# Mutating a minibinder against an Empedobacter DUF4269 protein

The binder covered an exposed strand edge, the adjoining loop and parts of nearby helices on a DUF4269 domain-containing protein from Empedobacter. Structures and outcomes alike were computed, with each effect judged by comparing predicted interfaces, and none was measured.

Target sequence: MMQNFLTIDYLEHGNEIQHNVFHLLRNHQILEKLDTYKPIVIGTIPIEINIENSDIDIIGETSNFENATNHLTENFSHYFEFKINQLINNNEICLTCNFRIDTFEIEIYLENKIPTEQNAYRHMLIEAKLLEKFDEPFKNKIIELKKNGYKTEPAFAKVLELKGNPYLALLEYEVD

Starting binder, 64 residues: RIGYEGEKEFDPKDPKDYEKLKKILKKALKKRGEDTSDEAVEKYFKKFPIINVAYYEEDKEELQ

A model of the two together, with the target as the first chain:
Amino acid sequence: MMQNFLTIDYLEHGNEIQHNVFHLLRNHQILEKLDTYKPIVIGTIPIEINIENSDIDIIGETSNFENATNHLTENFSHYFEFKINQLINNNEICLTCNFRIDTFEIEIYLENKIPTEQNAYRHMLIEAKLLEKFDEPFKNKIIELKKNGYKTEPAFAKVLELKGNPYLALLEYEVD
Amino acid sequence: RIGYEGEKEFDPKDPKDYEKLKKILKKALKKRGEDTSDEAVEKYFKKFPIINVAYYEEDKEELQ
């Protein structure tokens, strides 16, 4: 049965890192401050393939990047290493916001697309299904590649022997 | 991370970056159904003085 990633309740009772992330997000009211963007926590921590120093990744939706820049600055500029960047990704205008709390780097990624349709969410769902379908050796291969410098989607593509651009190939992979 | 290999930082005020970045931005604005005139591009650059562009491994040399 697929985990519901649309809320963070599952993190509270998960592994030690997931538990710590749940309380960090709650204690700093991160998701409440991002509510207008319909935030979803994505990345490696939700699906337990994180390595040392893995980020907390949050995606969201905005149609007004100037307003979002001002809002994120107002709410988060007091955190260490706060940074906002305009980003153009595959002809999409996007915004990234990074800062640090405790040992975690937090990255917020906003684009003008429903968050469940964003590539990051779609990748995570496919990766979660693959991790459920295959065994512990498969998961260990992914983690080892990531420790050797592979990013997540390239690591999955390597183990699955997918051709072409890993980020596109994985989206097309059929998981039975 | 977010599903791309890396980012390249562009400065719209740098003449070497300007024309490439302008072309990239116009494609993004067109996809949004927005004004792609030079005036609209200049307005955008004034609001966001540093603009990153995501790349995938195969695109790395094209952005250099």
């Amino acid at each position: 049965m697929m985990q519901n990633f649309l809320t963070i309740d599952y993190l509270e009772h998960g592994n030690e890192i997931q538990h710590n992330v749940f309380h960090l997000l709650r204690n700093h009211q991160i998701l409440e401050k991002l509510d207008t963007y319909k935030p979803i926590v994505i990345g490696t921590i939700p699906i337990e393939i994180n390595i040392e120093n893995s980020d907390i990744d949050i995606i969201g939706e905005t149609s007004n990047f100037e307003n979002a820049t001002n809002h994120l600055t107002e709410n988060f500029s007091h955190y260490f290493e706060f940074k906002i960047n305009q980003l153009i990704n595959n002809n999409e205008i996007c915004l990234t916001c990074n800062f640090r709390i405790d040992t975690f780097e937090i990255e917020i990624y906003l684009e003008n697309k429903i968050p469940t349709e964003q590539n990051a969410y779609r990748h995570m769902l496919i990766e979660a299904k693959l991790l459920e379908k295959f065994d512990e050796p498969f998961k260990n291969k992914i983690i080892e590649l990531k420790k050797n410098g592979y990013k997540t989607e390239p690591a999955f593509a390597k183990v699955l022997e997918l051709k072409g651009n890993p980020y596109l190939a994985l989206l097309e992979y059929e998981v039975d | 991370r977010i599903g791309y290999e890396g980012e390249k930082e562009f400065d719209p005020k740098d003449p070497k970056d300007y024309e490439k970045l302008k072309k990239i931005l116009k494609k993004a604005l067109k996809k949004r159904g927005e004004d792609t005139s030079d005036e609209a591009v200049e307005k955008y650059f004034k609001k966001f003085p540093i603009i990153n562009v995501a790349y995938y491994e195969e695109d790395k040399e094209e952005l250099q």

The binder's second strand paired with target Gln86 and Ile88, while its first helix lay over target Ile88 and Ile93. Each mutant was made from, and compared with, the best design so far, called the template. Mutations always refer to the binder.

## Y4F, L29I, Y44P

This mutant scored far below the template. Phe4 kept the contact with target Leu87 and Ile29 reached target Ile93, but Pro44 lost tyrosine's hydrogen bond to target Gln86 and its packing against Ile93. Proline may also have distorted the binder's second helix.

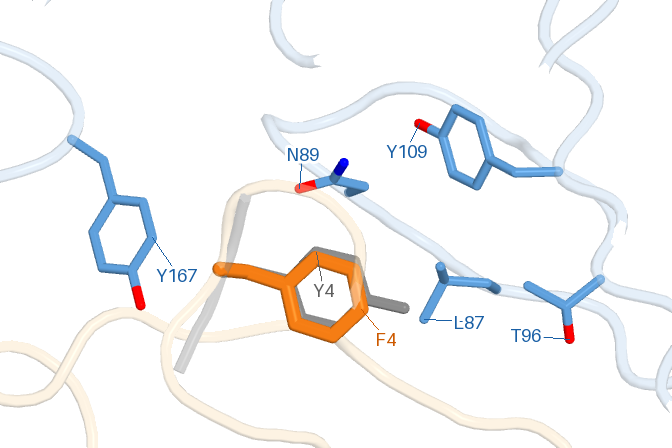
Y4F near target Leu87 and Tyr167, with the old side chain gray, the new one orange and target residues blue. Here and below, any dashes link polar atoms that lie close in one sampled model; the text counts only contacts that most of the models share.

## R1L, E7D, L29Y

Predicted affinity was much lower. Arg1 had made a backbone hydrogen bond to target Asp57, Glu7 had rested on target Leu87, and Leu29 had grazed target Ile93. The mutant could not be placed reliably, leaving the cause unclear.

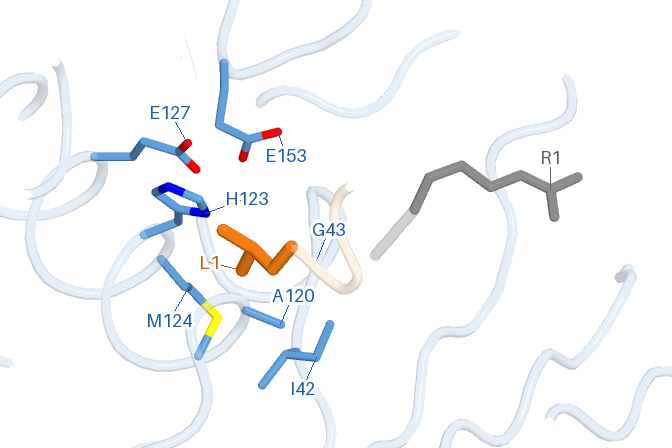
R1L, overlaid on the template's pose, near target Ile42, Ala120 and His123.

## I24M, A28M

These first-helix mutations gave a much poorer predicted binder. Met24 still met target Ile88 and Met28 added target Glu92 to its contacts, but binder Leu25 left Ile88 and binder Lys31 stopped packing against target Asn91 and Glu92. The longer side chains may have displaced the helix.

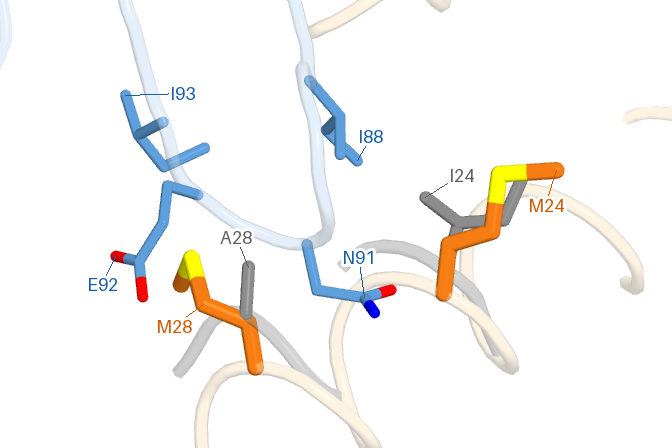
I24M and A28M beside target Ile88, Asn91, Glu92 and Ile93.

## I24V, I51V

The double mutant scored well below the template. Both isoleucines had packed against target Ile88. Val24 still did, but Val51, in the second strand, only brushed target Gln86. Removing two methyl groups probably loosened the hydrophobic cover over Ile88.

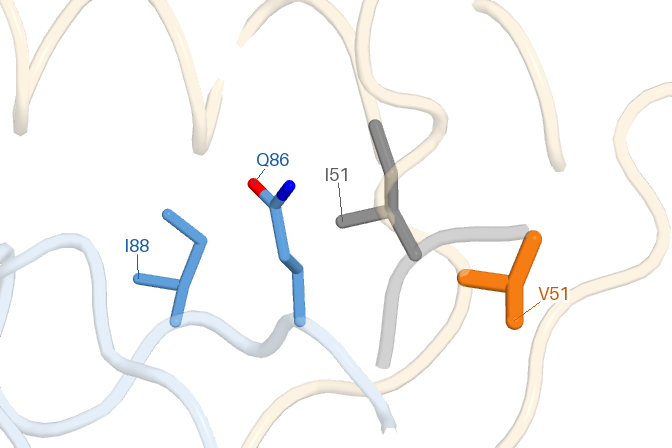
I51V beside target Gln86 and Ile88.

## R1H, K27R, R32E

Predicted affinity was essentially unchanged, and the template stayed. His1 lost the backbone bond to target Asp57 and Glu32 largely withdrew from target Ile93, while Arg27 gained a hydrogen bond to target Asn91. These effects may have cancelled.

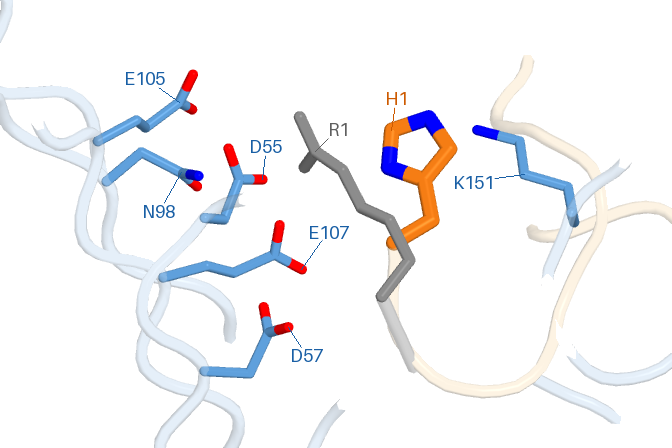
R1H near target Asp55, Asp57, Glu107 and Lys151.

## Y44G, K47R, I51K

This combination was a poorer predicted binder. Arg47 preserved the salt bridge to target Glu66, but Gly44 gave up tyrosine's contacts and Lys51 left target Ile88. Binder Asn52 also lost its backbone bond to target Gln86, suggesting weakened strand pairing.

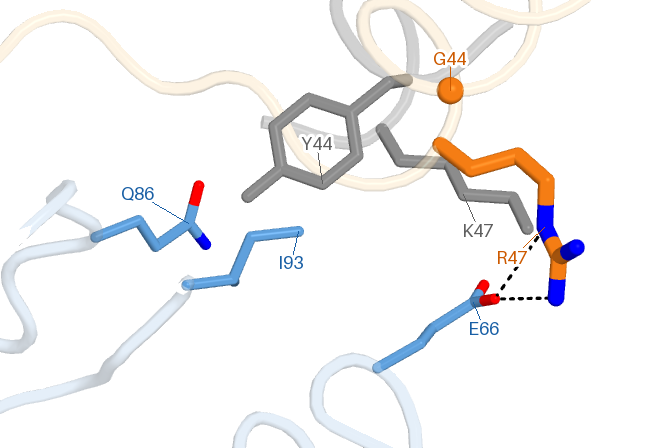
Y44G and K47R near target Glu66, Gln86 and Ile93.

## E7R, V53R

With these two strand mutations, predicted affinity was far lower. Arg7 stayed on target Leu87 and gained a salt bridge to target Glu107, while Arg53, like the valine, scarcely touched the target. Binder Leu25 lost target Ile88, and binder Ala28 and Lys31 lost target Asn91, so a shifted helix may have outweighed the new charge pair.

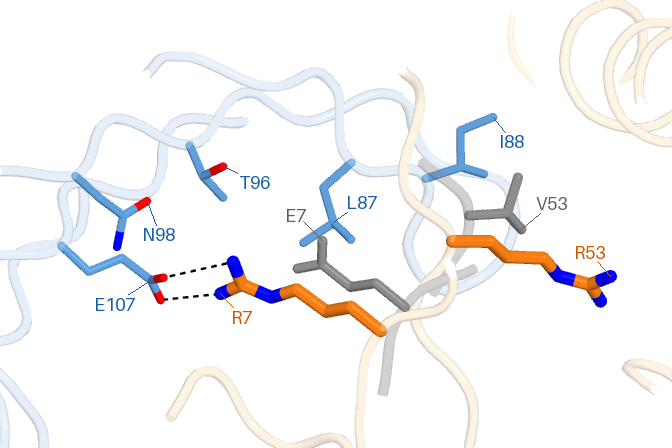
E7R and V53R near target Leu87, Ile88 and Glu107.

## Y4H, L25D, R32E

The mutant scored far below the template and had no dependable placement. The original residues had packed against target Leu87, Ile88 and Ile93, respectively. Asp25 was a plausible cause, since burying a carboxylate against isoleucine is costly, but it was not tested alone.

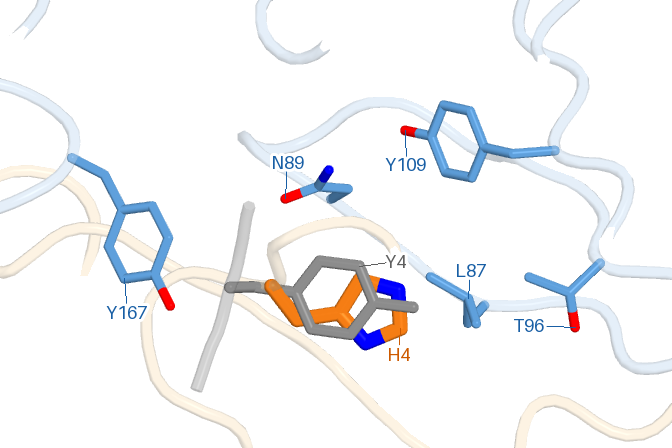
Y4H near target Leu87, Asn89 and Tyr167.

## R1G, E7Q

This pair was a better predicted binder and became the template. Gly1 kept the backbone hydrogen bond to target Asp57, which needs no side chain, and Gln7 still lay against target Leu87. These preserved contacts did not explain the gain.

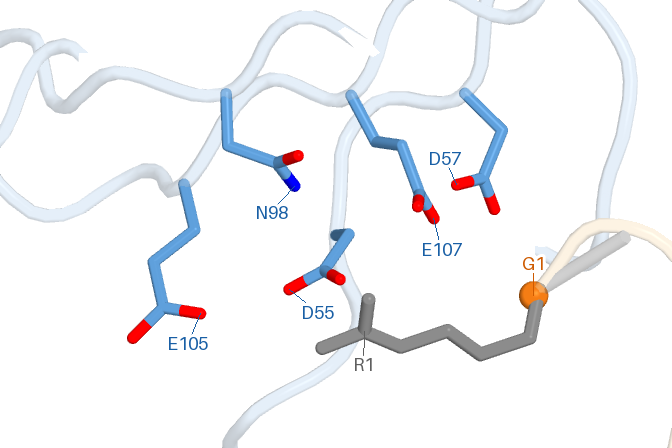
R1G near target Asp55, Asp57 and Glu107.

## I24T, L25I, A54E

Predicted affinity was much lower, and the binding pose was uncertain. All three original residues had engaged target Ile88, Ile24 and Leu25 by packing and Ala54 through its backbone. Polar threonine or bulky, charged glutamate may have suited this close-packed site badly.

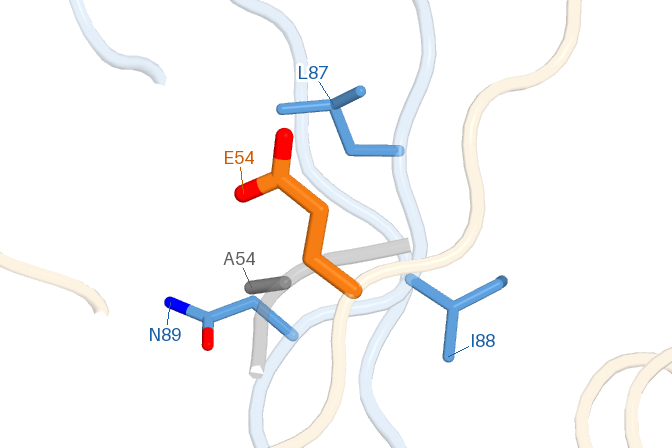
A54E beside target Leu87, Ile88 and Asn89.

## E5D

This first-strand mutant scored above the template and replaced it. Glu5 had by then been hydrogen-bonded to target Tyr167, and Asp5 kept that bond while also packing against the residue. Binder Tyr4 gained a backbone bond to Tyr167, and binder Tyr56 moved its hydrogen bond from target Asn89 to Asn90. The shorter side chain seemingly allowed a closer fit.

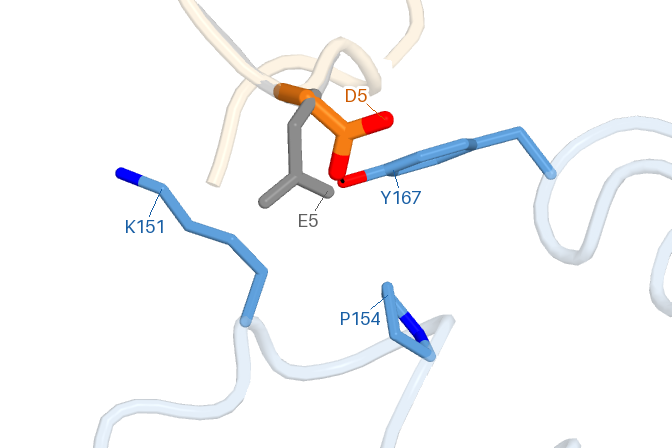
E5D near target Lys151, Pro154 and Tyr167.

## E9D, V53L

The result was a far poorer predicted binder. Position 9 made no lasting contact before or after. Leu53 reached target Ile88, but binder Ile51 left it, and the backbone bonds from binder Gly1 and Tyr4 disappeared. The larger leucine may have crowded its neighbours.

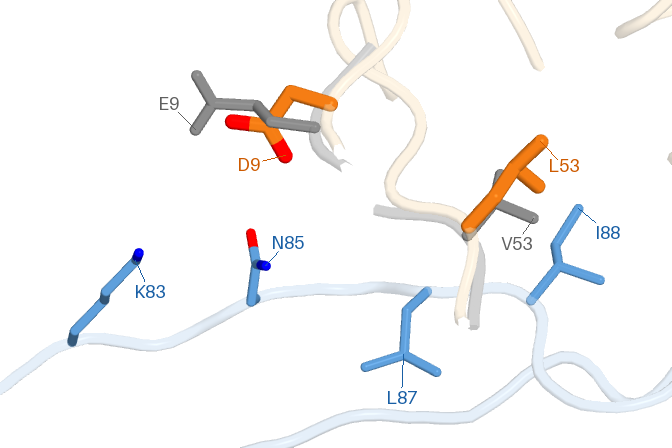
E9D and V53L near target Lys83, Asn85, Leu87 and Ile88.

## L29F, R32D, Y56M

This mutant scored well below the template. Phe29 gained packing against target Ile93 as Asp32 mostly lost it. Met56, in the loop after the second strand, held on to target Tyr167 but lost target Asn90 and Asn165, plausibly for want of tyrosine's hydroxyl and broad ring.

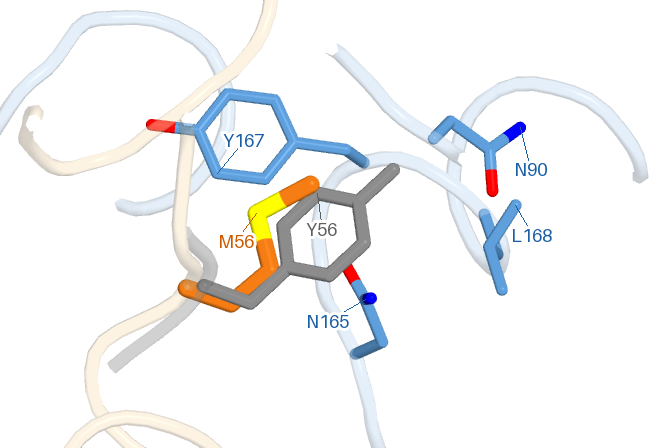
Y56M near target Asn90, Asn165 and Tyr167.

## Y44R, K47R

Predicted affinity was far lower for these second-helix mutations. Arg47 kept lysine's contacts with target Glu66. Arg44 still hydrogen-bonded to target Gln86 but no longer packed against it or target Ile93, suggesting that the aromatic ring mattered beyond the hydrogen bond.

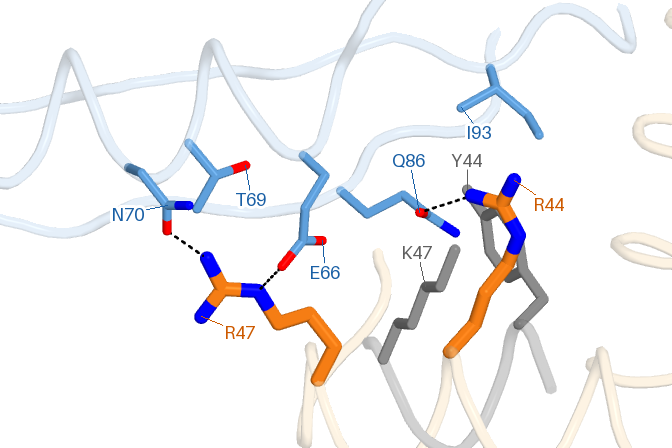
Y44R and K47R near target Glu66, Gln86 and Ile93.

## Y56A

This single mutation made a much poorer predicted binder, with no reliable pose. Tyr56 had hydrogen-bonded to target Asn90 and lain against Asn90, Asn165 and Tyr167. A methyl group presumably could not bridge these two parts of the target.

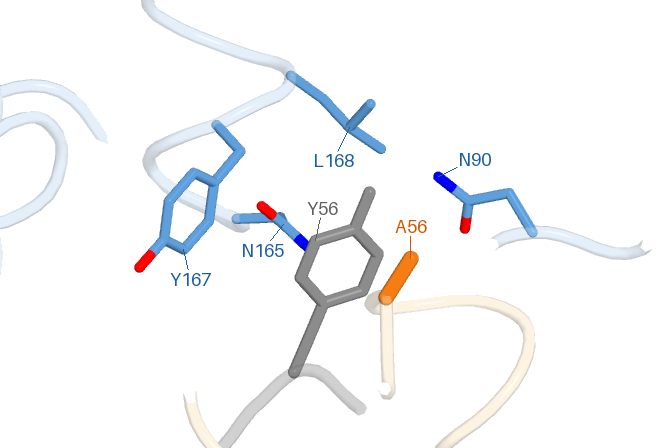
Y56A, overlaid on the template's pose, near target Asn90, Asn165 and Tyr167.

## I2P

The mutant scored level with the template and was not kept. Ile2 had packed against target Tyr109, whereas Pro2 only skimmed target Glu107, and binder Gly1 lost its bond to target Asp57. These terminal contacts apparently contributed little.

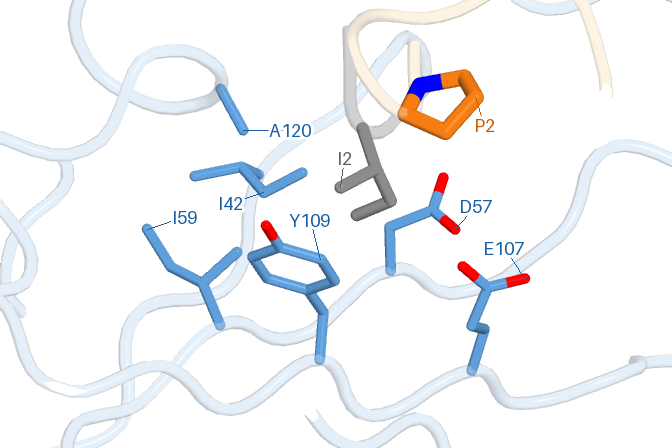
I2P near target Asp57, Glu107 and Tyr109.

## Q7E

Restoring glutamate left predicted affinity about the same, so the template remained. Glu7 lay on target Leu87 as glutamine had, despite the like charge of target Glu107 nearby. This hinted that R1G drove the earlier gain, although the background now included Asp5.

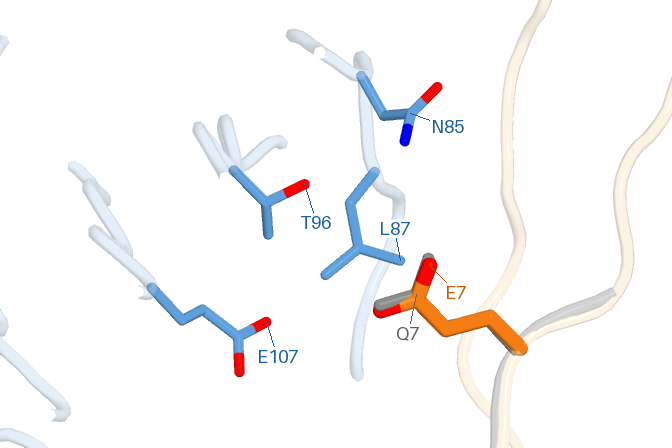
Q7E near target Leu87 and Glu107.

## I2P, Q7E, P12A

The triple mutant scored above the template and was adopted. Pro2 now packed against target Tyr109, Glu7 stayed on target Leu87, and position 12 remained without steady contact. Binder Ala28 gained target Ile88. I2P and Q7E had each been neutral alone, so P12A or the combination may have acted indirectly, but the contacts did not settle this.

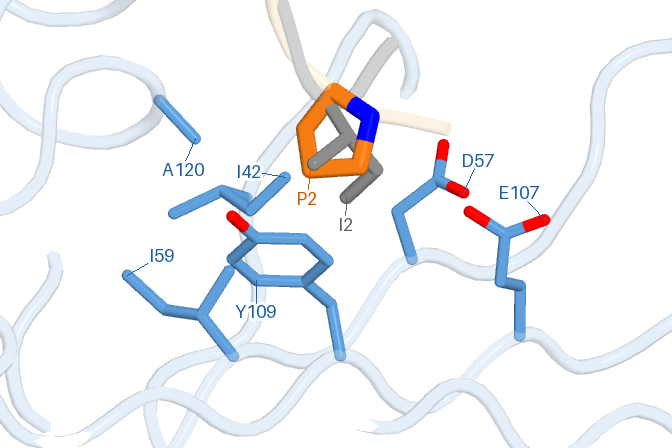
I2P near target Glu107 and Tyr109.

## The final design

The last template was the best overall and a far better predicted binder than the start, with a confidently modelled interface. It carried R1G, I2P, E5D and P12A, with position 7 back at glutamate.

Final binder: GPGYDGEKEFDAKDPKDYEKLKKILKKALKKRGEDTSDEAVEKYFKKFPIINVAYYEEDKEELQ

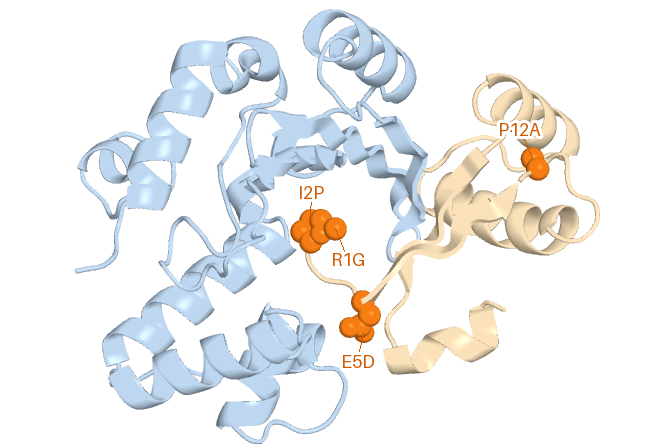
The final complex, with the target pale blue, the binder pale orange and side chains differing from the start as orange spheres.

## What this target wants from a binder

The predictions favored a strand paired with target Gln86 and Ile88 through the backbones of binder Asn52 and Ala54. Around Ile88, they favored the hydrophobic set of binder Ile24, Leu25, Ala28 and Ile51. Mutants that enlarged, shortened or charged these residues, or enlarged Val53, all scored lower, though each carried several mutations.

Two binder tyrosines were preferred at the flanks, Tyr44 against target Gln86 and Ile93, and Tyr56 across target Asn90, Asn165 and Tyr167. A short acid, binder Asp5, suited Tyr167. Binder Lys31 and Lys47 supplied salt bridges to target Glu92 and Glu66, although their individual value was untested. The binder's first two positions were more forgiving, and position 7 accepted glutamate or glutamine.

The models argued against replacing either tyrosine, or gaining a new contact at the expense of the packing around target Ile88.